Interviewer: How does a nanobody hold on to exposed strands that mix greasy side chains, backbone groups and charges? That is the problem on elongation factor 1-beta from Thermococcus gammatolerans.

The target: MSDYNMVAVVKVMPTDPEVNLDELEAKLKEVLPEKFGLAKVEREPIAFGLVALKFYVLAKDEEGYDLDQVLEAFRQVENVESAEVETVSRI

The starting nanobody: EVQLVESGGGLVQPGGSLTLSCAASGFTSDVLIEAWYRQAPGKKRELVAGILGTGTLLYDDSVKGRFTISRDNAKNSVYLQMNSLRAEDTAVYYCARLIQGPSGEFQNVWGQGTLVTVSS

In silico complex, binder last:
Amino acid sequence: MSDYNMVAVVKVMPTDPEVNLDELEAKLKEVLPEKFGLAKVEREPIAFGLVALKFYVLAKDEEGYDLDQVLEAFRQVENVESAEVETVSRI
Amino acid sequence: EVQLVESGGGLVQPGGSLTLSCAASGFTSDVLIEAWYRQAPGKKRELVAGILGTGTLLYDDSVKGRFTISRDNAKNSVYLQMNSLRAEDTAVYYCARLIQGPSGEFQNVWGQGTLVTVSS
Repeated sequence: MSDYNMVAVVKVMPTDPEVNLDELEAKLKEVLPEKFGLAKVEREPIAFGLVALKFYVLAKDEEGYDLDQVLEAFRQVENVESAEVETVSRI
Repeated sequence: EVQLVESGGGLVQPGGSLTLSCAASGFTSDVLIEAWYRQAPGKKRELVAGILGTGTLLYDDSVKGRFTISRDNAKNSVYLQMNSLRAEDTAVYYCARLIQGPSGEFQNVWGQGTLVTVSS
């Protein structure tokens, strides 16, 4: 257990509005590298039925917590159009 | 007004057990982390156990297998069951929450602490 001191909001866009969000969310949780924490997942309607998933990822400001690890893992998941860091906050 | 109130601390013999409680009130925001910290004299405050908003449980290595964190949503309370207590567990124990405020900012909220003394 370690003291997380960073929260990153990672915004994931599905490929189309018919993507099953429950299944996508479950798969993204599965591939999140184990060292990161997950505090919340939020759904943000975008347009025309498309809904983004916002992952509130807990991290540390130190070596080994490069958020690119999360982005690369998420981008490999089927039905992910994009994954980007929206914000990073120290906590 | 948001508030966390700890209870259940006291004097206990080595090998004994205690249950700490943390009652929360006034919270209307999403809770990202609920946690117990402790601070022994002359030491930095350290994380003991936590519950992430997704339900994941976290434990410091020194307490794994001995302490159990849990929550009761109906009572808006978090508990720390402490078993097989040792002298090195002597500390002031604090409950804490990480929340997201109305403007989206993250905030830490702390209780006032409850003293646990493990002594023969």

Designer: Every judgment of binding here is computed from predicted structures rather than measured. Numbering runs sequentially along each chain, not by an antibody scheme.

Interviewer: What do the binder swaps L52M and Y59I do?

Designer: Predicted binding is far weaker. In CDR2, L52 rests against target G37 and L58, while Y59 only grazes target M1. The mutant has no reliable pose, so its new contacts are unknown.

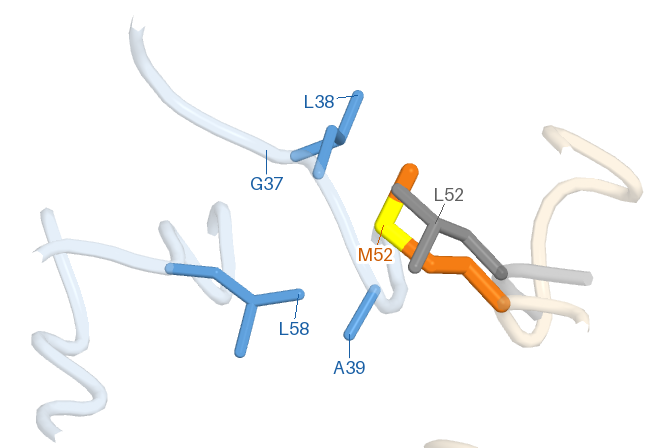
L52M beside target G37, L38, A39 and L58, with the old side chain gray, the new one orange and the target blue. Each close-up shows one of several predicted models, with close polar atoms joined by dashes; only those that persist from model to model count as bonds in the text.

Interviewer: And L52M with Q100W?

Designer: This mutant also ranks far lower, and its placement is uncertain. Q100 in CDR3 hydrogen-bonds to target K40 and touches target Y56. Tryptophan cannot accept that bond, though either swap could be responsible.

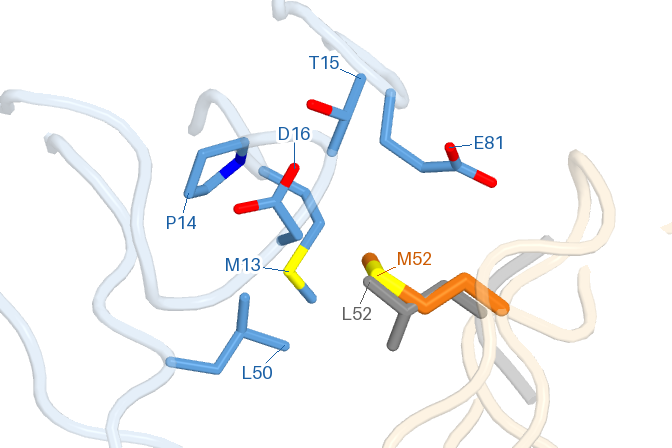
L52M, with the old binder overlaid on the new pose, near target M13, P14 and L50.

Interviewer: What about G53W with N108L?

Designer: It is a far poorer predicted binder, with no dependable pose. G53 in CDR2 bonds backbone to backbone with target A39, and N108 skims target I91. Tryptophan may crowd that close approach to the strand.

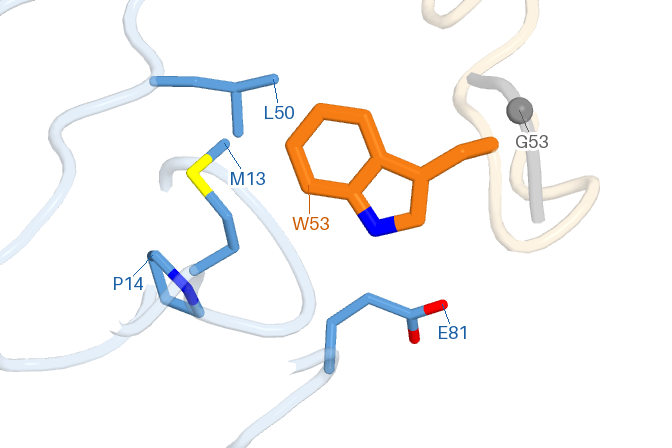
G53W, with the old binder overlaid on the new pose, near target M13, P14, L50 and E81.

Interviewer: Y59W with F106T?

Designer: The modelled interaction gets far weaker, and the pose becomes doubtful. F106 in CDR3 covers target V7, Y56, S89 and I91. Small, polar threonine plausibly suits this largely greasy patch poorly, but Y59W may contribute.

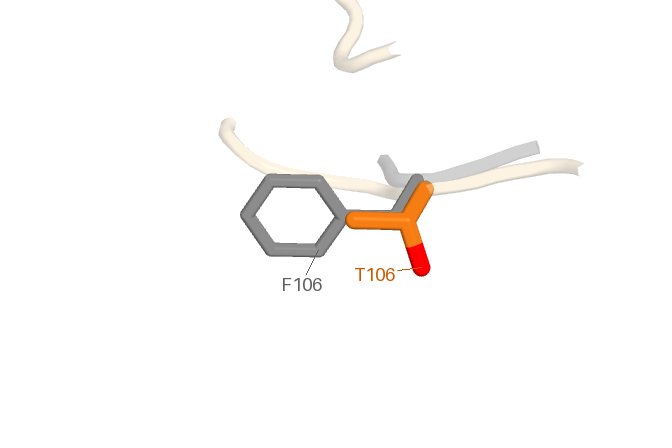
F106T, with the old binder overlaid on the new pose and no target residue near enough to draw.

Interviewer: How about L52T with F106M?

Designer: It ranks far lower. The leucine against target G37 and L58 and the ring against target Y56 go together, and without a trustworthy pose their effects cannot be separated.

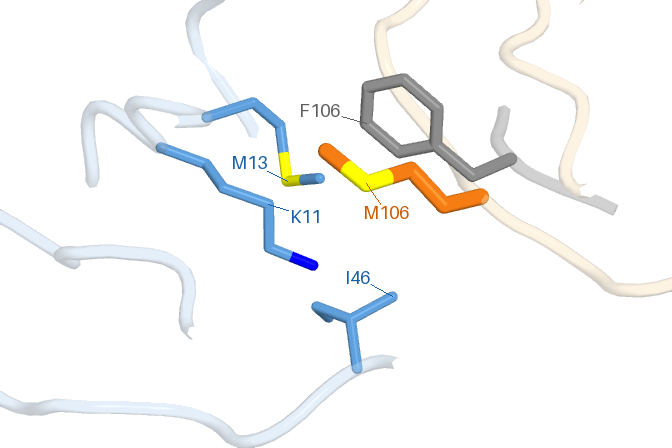
F106M, with the old binder overlaid on the new pose, near target K11, M13 and I46.

Interviewer: T54K with Y59I?

Designer: The pair is predicted to be very harmful, leaving no clear pose. T54 in CDR2 touches target L38 and hydrogen-bonds to its backbone. Long, flexible lysine probably cannot reproduce that close fit, though it is not changed alone.

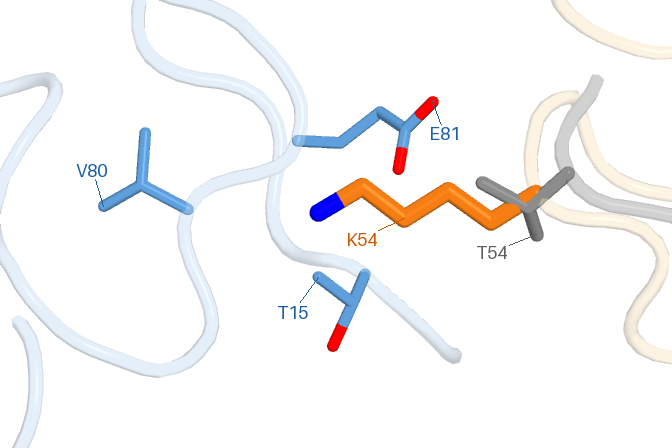
T54K, with the old binder overlaid on the new pose, near target T15, V80 and E81.

Interviewer: L32W with L98G?

Designer: Predicted binding is far weaker, with the placement unresolved. L32 in CDR1 meets target A39, and L98 in CDR3 meets target I91. Crowding at one position or a cavity at the other could explain it.

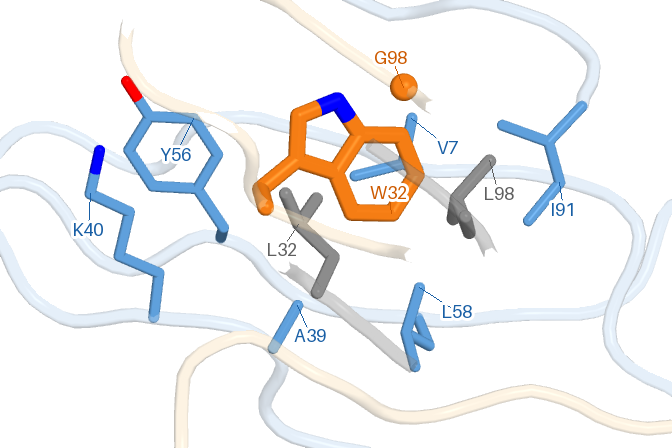
L32W and L98G with target V7, A39, K40, Y56, L58 and I91.

Interviewer: What about the binder's L58Q with N108Y?

Designer: This mutant ranks far higher and becomes the best design so far. Q58 in CDR2 keeps leucine's contacts with target M1 and Y4, and its amide adds a hydrogen bond to that tyrosine. Y108 lightly touches target Y4 as well as I91, and framework Y37 gains a hydrogen bond to target D3. Better polar pairing may help, but neither swap can take sole credit.

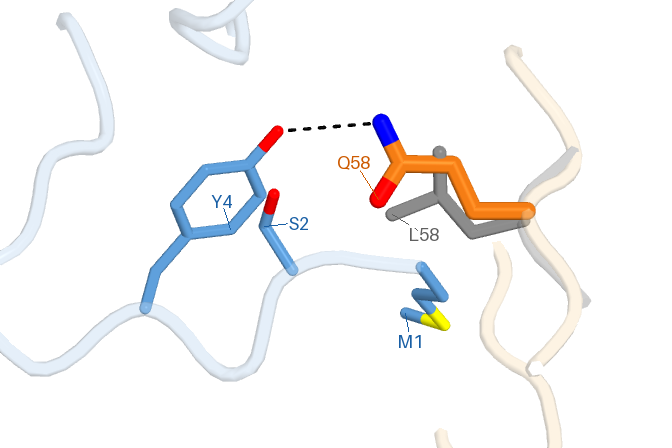
L58Q beside target M1, S2 and Y4.

Interviewer: With both carried forward, what do G50Y and L98M do?

Designer: The modelled interaction gets far weaker. M98 still meets target I91. Y50 presses against target M1 and Y4, where glycine hardly reaches, while Q58 loses its hydrogen bond. The new ring may be intruding on glutamine's place, though methionine could also matter.

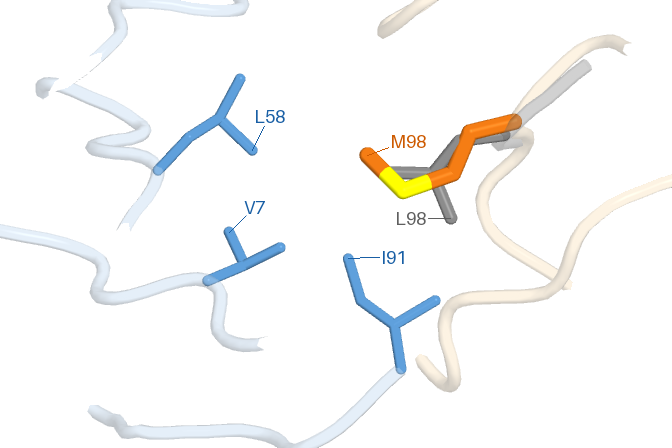
L98M beside target V7, L58 and I91.

Interviewer: And Q100E alone?

Designer: Predicted binding is slightly stronger, so the swap stays. The hydrogen bond to target K40 gives way to faint contact with target K40 and Y56, while binder G53 gains a backbone bond to target A39. A negative charge near the lysine plausibly helps.

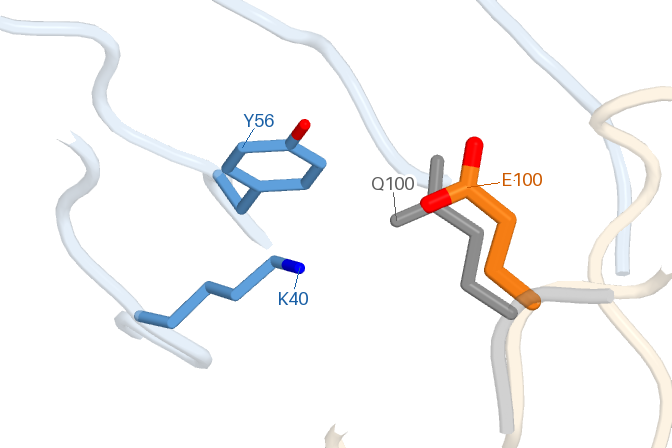
Q100E beside target K40 and Y56.

Interviewer: I33L?

Designer: It is predicted to be harmless, but brings no gain and is not kept. I33 in CDR1 sits against target L58, whereas leucine only brushes target L58 and Y4. Framework bonds shift from target D3 to M1, perhaps an even trade.

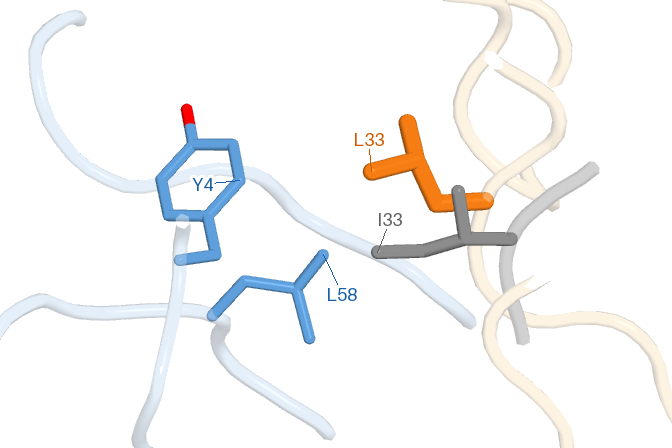
I33L beside target Y4 and L58.

Interviewer: Q58V with E100Q?

Designer: That is a poorer predicted binder. Q100 recovers its hydrogen bond to target K40 but gives up the charge. Short, nonpolar V58 has no lasting target contact, so the bond to target Y4 goes. Both losses may count.

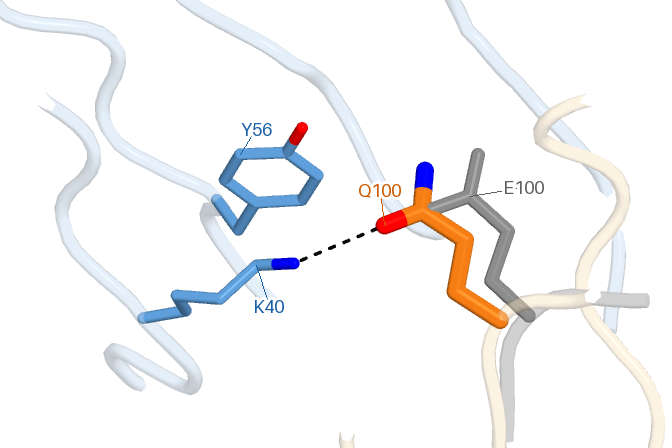
E100Q beside target K40 and Y56.

Interviewer: What does L98F do?

Designer: It ranks far lower. Phenylalanine keeps target I91 and also reaches target V7 and L58, so its own contacts do not explain the drop. Its bulk may unsettle the other loops, since binder L32 leaves target V7 and binder L52 leaves target G37.

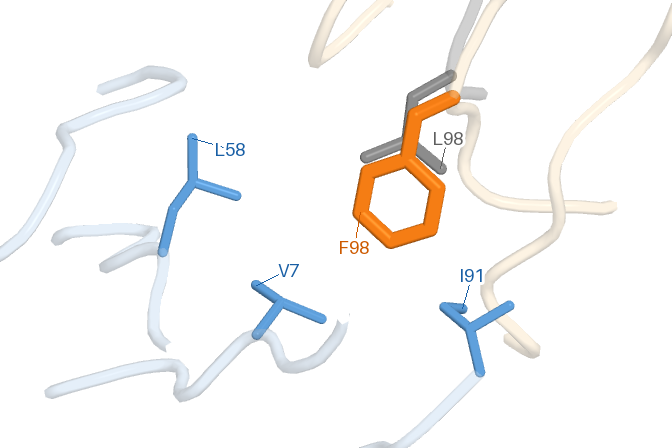
L98F beside target V7, L58 and I91.

Interviewer: D30K with L32I?

Designer: Predicted binding is far weaker, and no convincing pose emerges. D30 in CDR1 forms a salt bridge with target K40, although it also lies near the like-charged target E42. Lysine would likely repel K40, and isoleucine's branching may alter the fit against target V7 and A39.

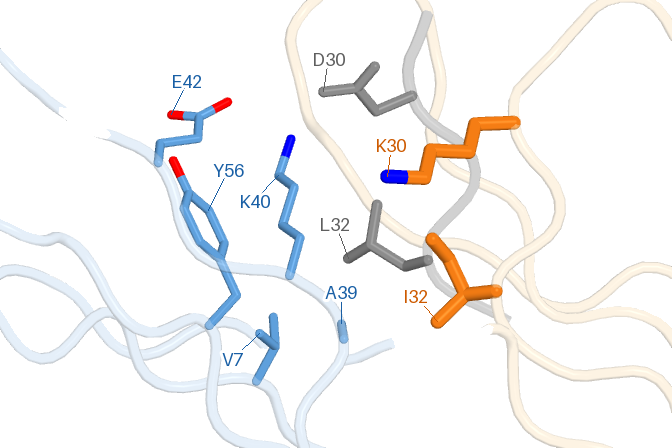
L32I and D30K with target V7, A39, K40, E42 and Y56.

Interviewer: T54K with F106L?

Designer: This is a far poorer predicted binder, of uncertain placement. T54 bonds to the backbone of target L38 and A39, and F106 covers target V7, Y56 and S89. Both mutants containing T54K fall sharply, which casts suspicion on it without isolating it.

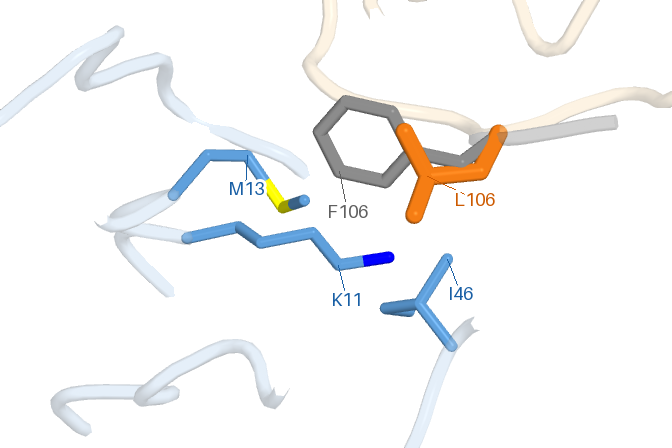
F106L, with the old binder overlaid on the new pose, near target K11, M13 and I46.

Interviewer: And F106I alone?

Designer: It ranks about the same, and F106 stays. Isoleucine covers the same target residues and adds I91, suggesting that this patch can be satisfied by a suitable hydrophobic shape without a ring.

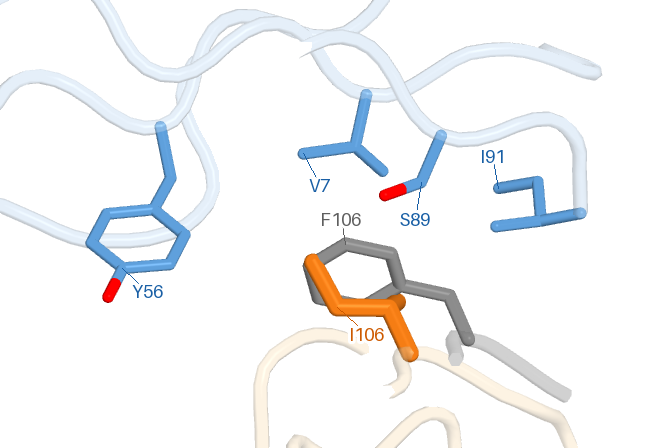
F106I beside target V7, Y56, S89 and I91.

Interviewer: I33F with G101T?

Designer: The modelled interaction gets slightly stronger, making this the best design so far. F33 keeps target L58 and extends to target Y4, while framework hydrogen bonds move from target D3 to M1. Neither glycine nor threonine at binder position 101 holds a steady contact. The ring is the more visible explanation, but threonine could influence the shape of CDR3.

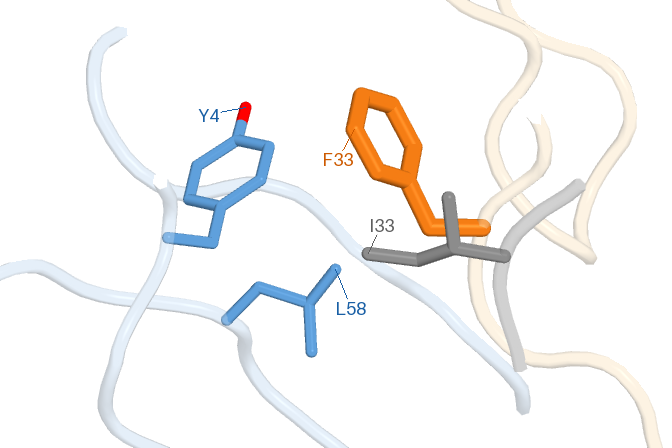
I33F beside target Y4 and L58.

Interviewer: From there, F33L with Q58K?

Designer: Predicted binding is essentially unchanged, and neither swap is kept. L33 holds target L58 but loses Y4. K58 trades the bond to target Y4 for bonds to the backbone of target E34 and F36, which may compensate.

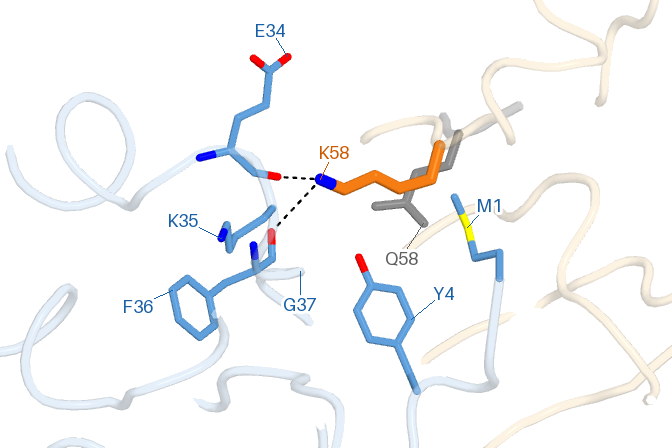
Q58K with target M1, Y4, E34 and F36.

Interviewer: Which design ranks highest overall?

Designer: The one carrying I33F, L58Q, Q100E, G101T and N108Y. It is a far better predicted binder than the start, with a confidently modelled interface.

Its sequence: EVQLVESGGGLVQPGGSLTLSCAASGFTSDVLFEAWYRQAPGKKRELVAGILGTGTLQYDDSVKGRFTISRDNAKNSVYLQMNSLRAEDTAVYYCARLIETPSGEFQYVWGQGTLVTVSS

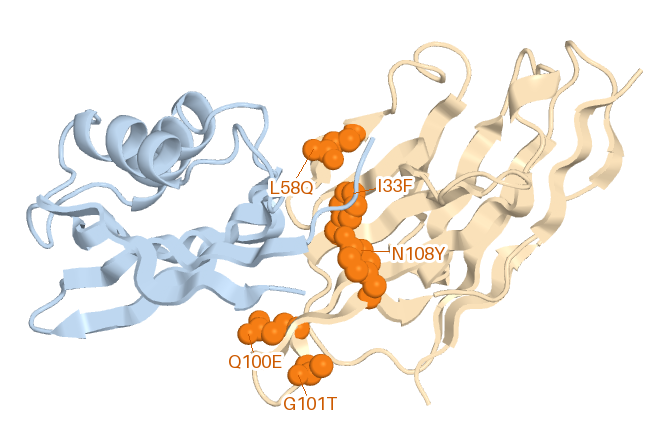
The whole final complex, with the target pale blue, the binder pale orange and side chains that differ from the start as orange spheres.

Interviewer: So what does this target want from a binder?

Designer: The predictions favor a hydrophobic center with polar bonds around it. Binder L32, F33, L52, L98 and F106 cover the strands around target V7, A39, Y56, L58 and I91. Isoleucine also serves at binder position 106, and isoleucine or leucine at 33.

Around them, the predictions favor acidic D30 and E100, which both form salt bridges with target K40 in the final model, and small G53 and T54 beside the strand backbone. Binder position 58 appears to suit a long hydrogen-bond donor, glutamine or lysine, accompanied by Y108, which ends up bonded to the backbone of target Y4.

The clearest thing to avoid is phenylalanine at binder position 98. Paired swaps also argue, less certainly, against bulky rings at 32, 50 or 53, lysine at 30 or 54, valine at 58, and replacing L52.